# An antibody Fv interface with a ribonuclease P protein

The target is the protein component of ribonuclease P, the enzyme that matures the 5′ ends of transfer RNAs, from Campylobacterales. The site spans helices, strands and loops, and mixes many lysines with aromatic and aliphatic side chains.

Target sequence: MGRFSTLKKSGEFGYIYNNSKKSHSNYFILFYKRANQKKIGFTASKKVGNAVKRNFAKRRLRSLFLEFEESILDGSYILVAKKQILDAPFLEVKKSLNFSLKKVSAIDNNAKKNNFKNH

Starting Fv: VH: QVQLVESGPEMRKPGESLKISCKTSGYIFTRHSIAWVRQLPGKGLQWMGIIDPEDGDTRYHPSVQGHVTMSTDSSLTTAYLQWSSLKASDTGIYYCARGRKFFIDLGALDSWGQGTLVTVSS VL: DIQLTQSPDSLAVSLGERATINCKSSQSLYDDDFKLYILAWYQHKSGQPPKLLFFWGYTRASGVSDRFSGSGSGTDFTLTIDNLQAEDVALYYCQHSKGDTSNFGQGTKLEIK

Here is the predicted structure of the unmutated complex.
Amino acid sequence: MGRFSTLKKSGEFGYIYNNSKKSHSNYFILFYKRANQKKIGFTASKKVGNAVKRNFAKRRLRSLFLEFEESILDGSYILVAKKQILDAPFLEVKKSLNFSLKKVSAIDNNAKKNNFKNH
Amino acid sequence: QVQLVESGPEMRKPGESLKISCKTSGYIFTRHSIAWVRQLPGKGLQWMGIIDPEDGDTRYHPSVQGHVTMSTDSSLTTAYLQWSSLKASDTGIYYCARGRKFFIDLGALDSWGQGTLVTVSS
Amino acid sequence: DIQLTQSPDSLAVSLGERATINCKSSQSLYDDDFKLYILAWYQHKSGQPPKLLFFWGYTRASGVSDRFSGSGSGTDFTLTIDNLQAEDVALYYCQHSKGDTSNFGQGTKLEIK
Repeated sequence: MGRFSTLKKSGEFGYIYNNSKKSHSNYFILFYKRANQKKIGFTASKKVGNAVKRNFAKRRLRSLFLEFEESILDGSYILVAKKQILDAPFLEVKKSLNFSLKKVSAIDNNAKKNNFKNH
Repeated sequence: QVQLVESGPEMRKPGESLKISCKTSGYIFTRHSIAWVRQLPGKGLQWMGIIDPEDGDTRYHPSVQGHVTMSTDSSLTTAYLQWSSLKASDTGIYYCARGRKFFIDLGALDSWGQGTLVTVSS
Repeated sequence: DIQLTQSPDSLAVSLGERATINCKSSQSLYDDDFKLYILAWYQHKSGQPPKLLFFWGYTRASGVSDRFSGSGSGTDFTLTIDNLQAEDVALYYCQHSKGDTSNFGQGTKLEIK
């Protein structure tokens, strides 16, 4: 389990979708709302495909997000997978997420950046 | 300001073709889907289908599948609804409406055109 | 295909009182991909295009009076209009957008008693 807990309630998702900064990537959409909590949600567009493909897409985003947990500000995050994530190289999606986190001002400039995550 | 401006009223005979338009403005055209909703005489609202301008992905209600065609022209920020062969039962008011694409492919319709009256009679 | 049944088909309510319109779906409208209820409400006044009132079941659209409220979950949703005013005379529709297609309810006509 990472440092962020999972968003669960429909009301939480609705609030963030409607009241956040957004960044569109070829592979996903990032929603970010700054707050004192640490929450993350993963969803998938119906264009991604069937349940197997949607679950795979969400797992890819979850793995990717864990690599950034130590470098980002507190708040609530939602990542919505697009179908292009199914065949994309992991490094390309990682670069896109880094760019998107910068675009929504979610990077913690005061965090001591460790090279790769552990712990 | 988001605006959807539809083409004017149309009179046709059964068997004729027709293409009506929905000119959009005030937003990024490819960021939102366009749905068509009709109201036949004495009936309520009926969802006909939706088109994604970004990739052309189109979904039709089964009741109109094969009878109408939806398309878009991104250079003109315009959506179209067309019939190759109209029926008298197509008489009604046709609305275009903007959906909330960036969350889901099918969503709530937050902006509407004024409606196009289509009259099909012999 | 998910069907929506509204009740009542029509109602008359006195000025200043409460109107209640129900919408029942044949299947749950919870979308597990987005974690939302994919149900919207519209007001359709004569001579005007439809106006979005609520989306995601109970999220108020911009510019909609606090006299209107949406509630419900699963298959049962309710639109409530408090302190009814003359300008509220209209047809009201629920709409689902879950799955590949969408349907409207049959509509409910609201009149002043």

All structures and binding effects described here are computed, and none has been measured. Numbering is sequential along each chain. H: and L: mark the antibody's heavy and light chains, and unprefixed residues belong to the target. Each step modifies, and is compared with, the baseline, the best design so far.

## The heavy-chain acidic loop and CDR-L1

Step 1 changes H:aspartate 55 to glutamate and H:phenylalanine 102 to leucine. H:Asp55 forms a salt bridge with Lys47, while H:Phe102 lies against Lys22, His24 and Phe31. The variant ranks worse. H:Glu55 pairs with Lys83 instead, H:Leu102 has no stable partner, and H:Asp57 stops packing against Lys47. Either substitution could be responsible.

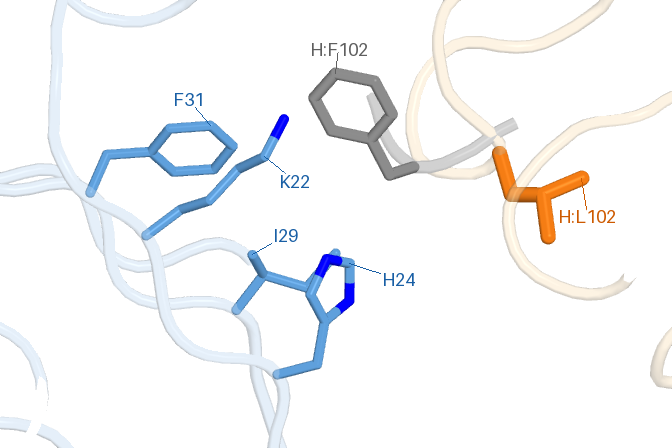
H:phenylalanine 102 to leucine near Lys22, His24, Ile29 and Phe31, with the old side chain gray, the new one orange and target residues blue. Here and below, any dashes link polar atoms that lie close in one sampled model; the text goes by what most predictions agree on, which may be fewer bonds.

Step 2 changes H:aspartate 55 to glycine and L:lysine 35 to glutamate. The aspartate pairs with Lys47, and the lysine contacts Phe13 and hydrogen-bonds through its backbone to Ser10. The pair is predicted to weaken binding greatly. The antibody cannot be placed reliably, so no contacts are available to explain the loss.

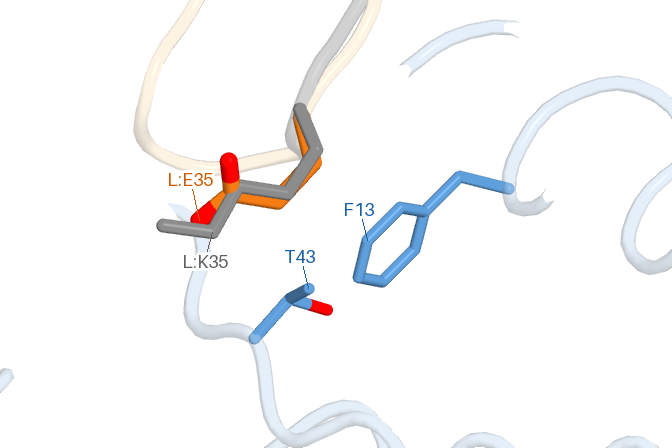
L:lysine 35 to glutamate, shown with Phe13 and Thr43.

Step 3 changes H:aspartate 55 to isoleucine and L:aspartate 33 to asparagine, replacing the salt-bridge partners of Lys47 and Arg54, respectively. This is expected to reduce affinity. The binding mode is again uncertain, although removing two negative charges plausibly costs attraction to this basic site.

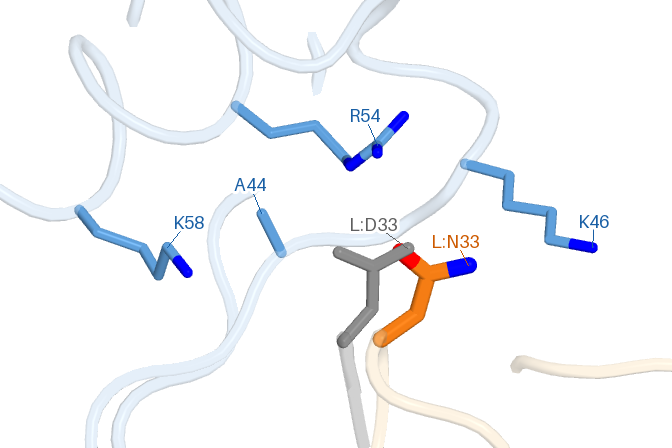
L:aspartate 33 to asparagine among Ala44, Lys46, Arg54 and Lys58.

Step 4, still from the starting design, changes L:aspartate 33 to glutamate and L:threonine 59 to phenylalanine. L:Asp33 pairs with Arg54, whereas L:Thr59 in CDR-L2 has no persistent contact. The combination is predicted to strengthen binding and becomes the baseline. L:Glu33 rests against Thr43, hydrogen-bonds to the Ala44 backbone and forms a salt bridge with Lys58. L:Phe59 covers Gly14, while L:Leu36 leaves Phe13. Both the acid's longer reach and a ring over the exposed glycine may help.

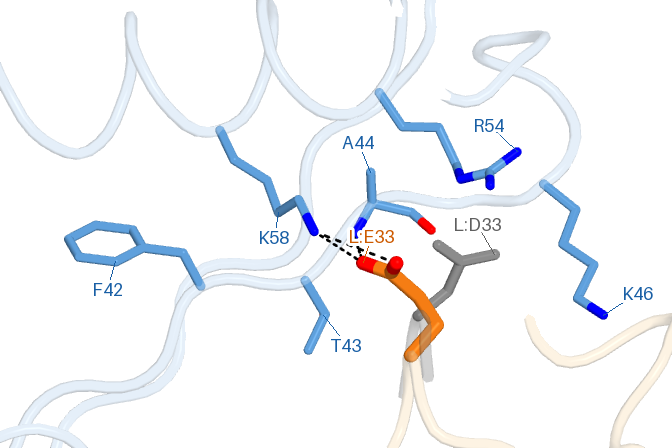
L:aspartate 33 to glutamate beside Thr43, Ala44, Arg54 and Lys58.

## Heavy-chain loops around His24 and Lys47

Step 5 changes H:arginine 31 to tryptophan and H:glutamate 54 to leucine. H:Arg31 in CDR-H1 sits against His24, and H:Glu54 in CDR-H2 grazes Lys82. The result ranks worse. Neither new residue holds a contact, and packing is lost between H:Asp105 and Lys46 and between L:Glu33 and Thr43. Hydrophobic side chains may be a poor match for this polar patch.

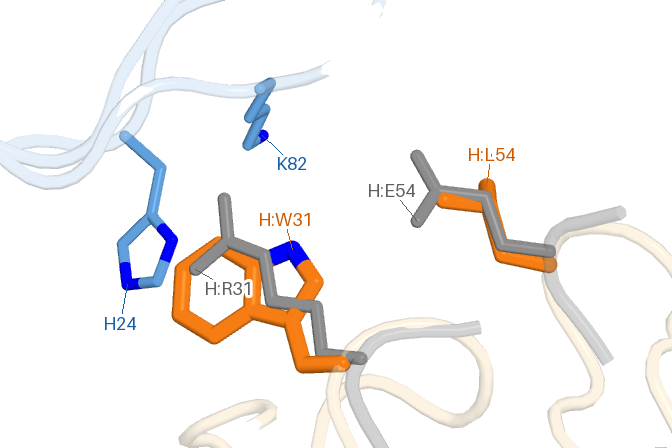
H:arginine 31 to tryptophan and H:glutamate 54 to leucine, with His24 and Lys82.

Step 6 changes H:arginine 31 to histidine and H:lysine 101 to glutamate. The arginine contacts His24, and the lysine, in CDR-H3, has no regular partner. Together they are expected to enhance affinity, and both substitutions are kept. H:His31 preserves the His24 contact, H:Glu101 makes no lasting contact in this model, and H:Glu54 gains a salt bridge with Lys82. A less positive antibody probably suits the lysine-rich surface, though neither substitution can be credited alone.

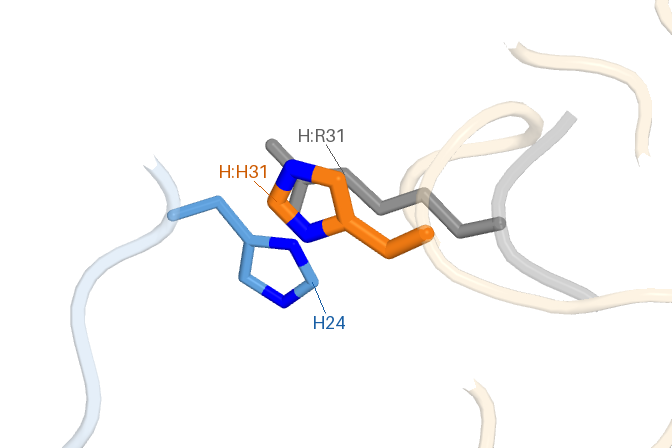
H:arginine 31 to histidine next to His24.

Step 7 changes only H:aspartate 52 to asparagine, at another CDR-H2 salt bridge to Lys47. The substitution is predicted to diminish binding. H:Asn52 merely brushes the lysine. Because the amide is close to the acid in size, the missing charge is the likely cause.

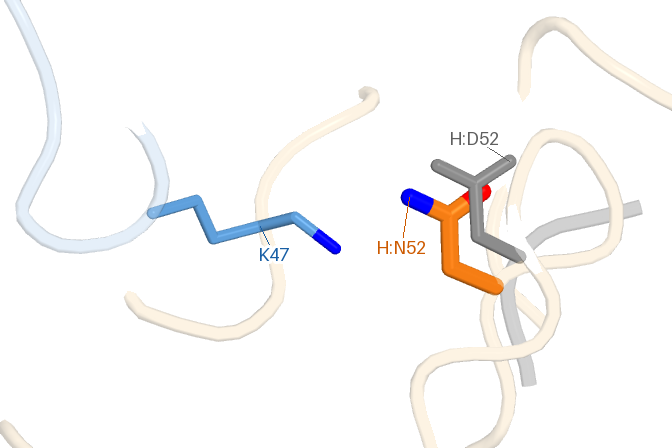
H:aspartate 52 to asparagine next to Lys47.

Step 8 changes H:aspartate 52 to glutamate and H:phenylalanine 102 to tryptophan. In the baseline, the aspartate pairs with Lys47 and the phenylalanine touches Lys22, His24 and Ile29. This design ranks worse. H:Glu52 retains the salt bridge, but H:Trp102 lies against Lys47 instead of the earlier partners. The larger ring may not fit the original patch, although a cost from the longer acid cannot be excluded.

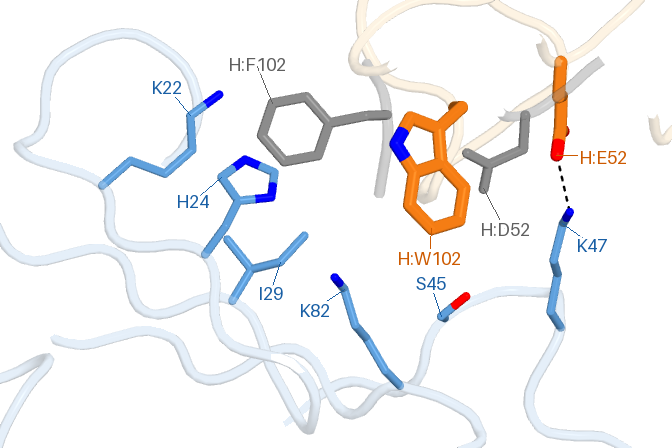
H:phenylalanine 102 to tryptophan and H:aspartate 52 to glutamate, with Lys22, His24, Ile29 and Lys47.

## CDR-H3 and neighboring CDR-H2

Step 9 changes H:arginine 59 to lysine and H:arginine 100 to lysine. H:Arg59 only skims Lys47, while H:Arg100 hydrogen-bonds to Asn18. Predicted binding is essentially unchanged, and the baseline stays. H:Lys59 has no stable contact and H:Lys100 scarcely reaches Asn18. At Ser10, packing by L:Tyr30 appears as the L:Lys35 hydrogen bond disappears. The bond to Asn18 may contribute little, or its loss may be offset.

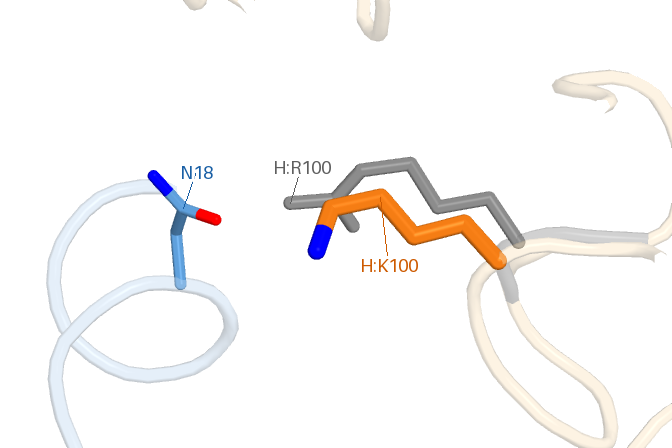
H:arginine 100 to lysine beside Asn18.

Step 10 changes H:isoleucine 104 to arginine, at a CDR-H3 position with no consistent contact in the baseline. The substitution is expected to reduce affinity. The new positive charge lies close to Lys47, which suggests electrostatic repulsion.

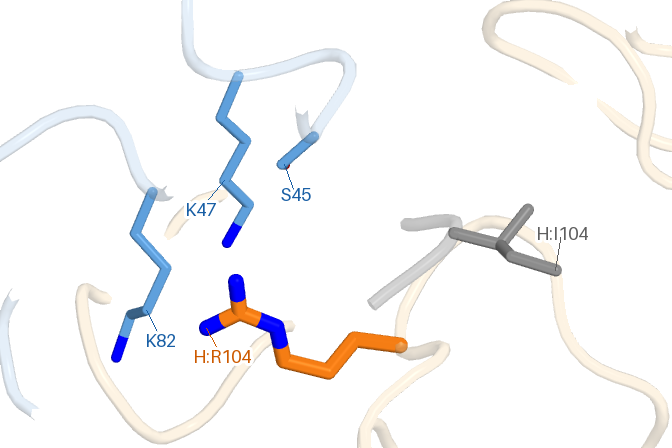
H:isoleucine 104 to arginine near Ser45, Lys47 and Lys82, with the old binder overlaid on the new pose.

Step 11 changes H:aspartate 55 to glutamate alone, lengthening a partner of Lys47. This is predicted to weaken binding. Yet H:Glu55 forms salt bridges with Lys47 and Lys83, packs against Lys83 and hydrogen-bonds to Gln84. These apparently favorable contacts do not explain the result.

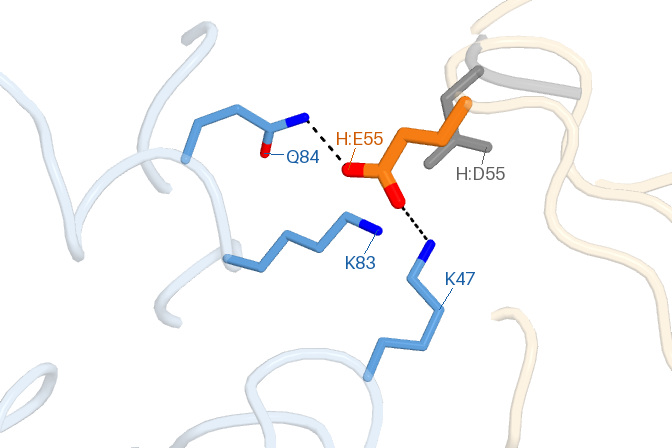
H:aspartate 55 to glutamate among Lys47, Lys83 and Gln84.

Step 12 changes H:phenylalanine 102 to leucine alone, replacing the ring that meets Lys22, His24 and Ile29. The substitution is predicted to boost binding and enters the baseline. H:Leu102 settles against Ile29 and Val80. Elsewhere, L:Gly99 gains a backbone hydrogen bond to Lys46 and L:Lys35 loses its bond to Ser10. The smaller, branched side chain probably fits this aliphatic strand surface better. Together with step 11, this points to H:Glu55 as the liability in step 1, although the baseline there differs.

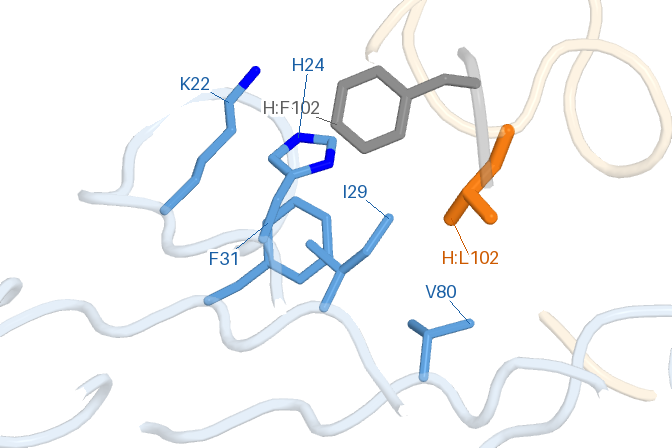
H:phenylalanine 102 to leucine with Lys22, His24, Ile29, Phe31 and Val80.

## The Thr43–Val80 surface and nearby lysines

Step 13 changes H:histidine 31 to asparagine and L:phenylalanine 34 to threonine. The histidine contacts His24, and the CDR-L1 phenylalanine lies across Thr43 and Val80. The variant ranks far worse. H:Asn31 still meets His24, but L:Thr34 makes only glancing contact with Phe13 and Tyr17. L:Glu33 loses its packing against Thr43 and L:Gly99 its bond to Lys46, while L:Lys35 regains Ser10. Removal of the ring is the likelier cause, though it is not tested alone.

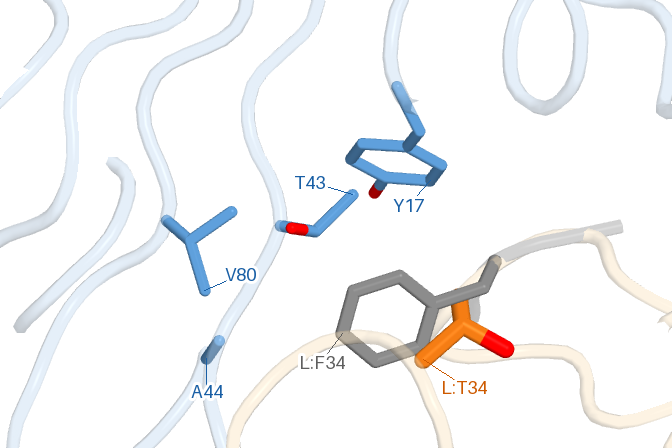
L:phenylalanine 34 to threonine near Tyr17, Thr43, Ala44 and Val80.

Step 14 changes L:phenylalanine 34 to methionine and L:serine 97 to isoleucine. The ring covers Thr43 and Val80, and the CDR-L3 serine lightly touches Lys46. The pair is expected to reduce affinity sharply. L:Met34 only grazes Phe13, Tyr17, Thr43 and Ala44, and L:Ile97 finds no steady partner, although H:Phe103 gains contact with Tyr17. A flexible hydrophobic chain seems unable to replace the flat ring, but L:Ile97 may share the cost.

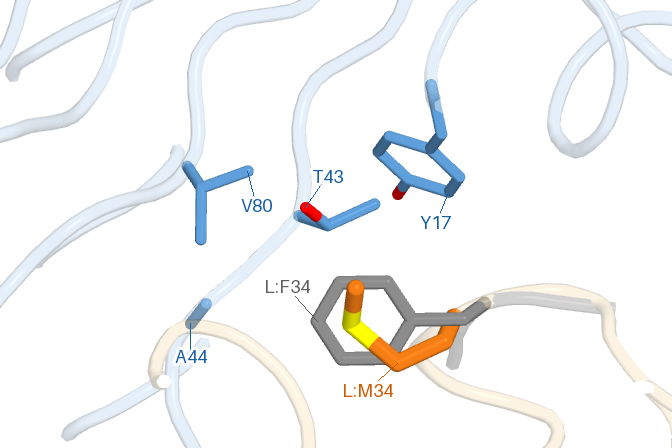
L:phenylalanine 34 to methionine near Tyr17, Thr43, Ala44 and Val80.

Step 15 changes H:aspartate 55 to tyrosine and H:leucine 106 to isoleucine. H:Asp55 now pairs with both Lys47 and Lys83, and H:Leu106 in CDR-H3 rests on Tyr17. These substitutions are predicted to diminish binding. H:Tyr55 lies against both lysines and Gln84, to which it also hydrogen-bonds. H:Ile106 loses Tyr17 as H:Phe103 picks it up, and H:Asp57 no longer packs against Lys47. The new contacts probably do not repay the lost salt bridges, the lost leucine packing, or both.

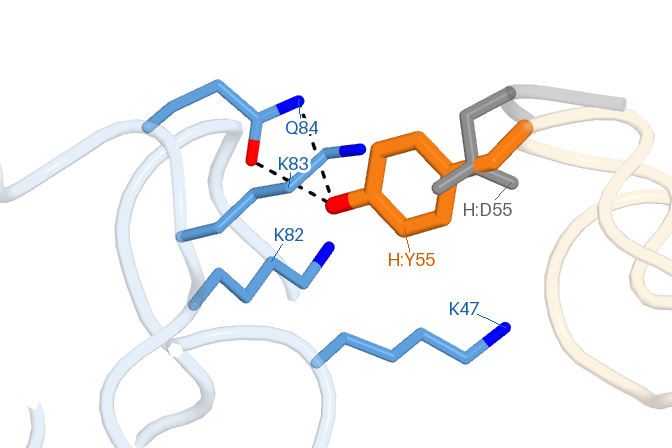
H:aspartate 55 to tyrosine among Lys47, Lys82, Lys83 and Gln84.

## The complete interface

The best design is that of step 12, which ranks far better than the start. It carries the new residues H:His31, H:Glu101, H:Leu102, L:Glu33 and L:Phe59. Its interface is predicted with confidence, and in this model H:Glu101 pairs with Lys22 and contacts Tyr17, while H:Ile104 lies against Lys46 and Lys47.

Final Fv: VH: QVQLVESGPEMRKPGESLKISCKTSGYIFTHHSIAWVRQLPGKGLQWMGIIDPEDGDTRYHPSVQGHVTMSTDSSLTTAYLQWSSLKASDTGIYYCARGRELFIDLGALDSWGQGTLVTVSS VL: DIQLTQSPDSLAVSLGERATINCKSSQSLYDDEFKLYILAWYQHKSGQPPKLLFFWGYFRASGVSDRFSGSGSGTDFTLTIDNLQAEDVALYYCQHSKGDTSNFGQGTKLEIK

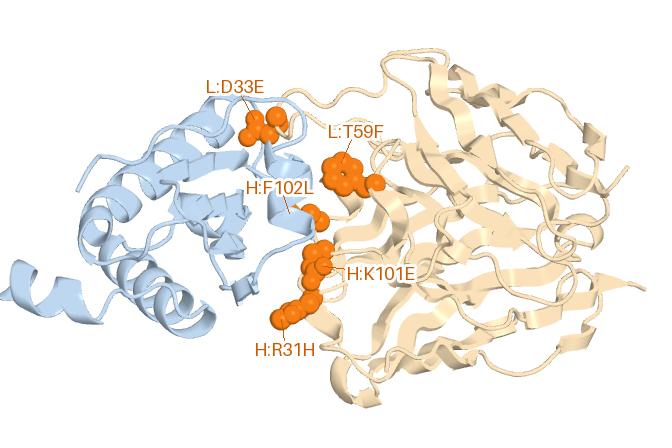
The whole final complex, with the target pale blue, the binder pale orange and side chains that differ from the start as orange spheres.

The predictions favor acidic side chains facing the target's lysines. H:Asp52, H:Asp55 and H:Asp57 surround Lys47, with H:Asp55 also reaching Lys83, while H:Glu54, H:Glu101 and L:Glu33 pair with Lys82, Lys22 and Lys58, respectively. Length matters as well as charge, since aspartate is preferred to glutamate at H:55.

They also favor packing residues of the right shape: an aromatic ring at L:34 over Thr43 and Val80, and leucine at H:102 against Ile29 and Val80. L:Trp56, L:Phe59 and H:Leu106 cover the helix bearing Gly14 and Tyr17, and H:His31 meets His24. Several of these preferences rest only on paired substitutions or modelled contacts.

The models argue against neutralizing the CDR-H2 acids, placing a positive charge at H:104 or removing the L:34 ring and, more tentatively, against tryptophan at H:31 or H:102.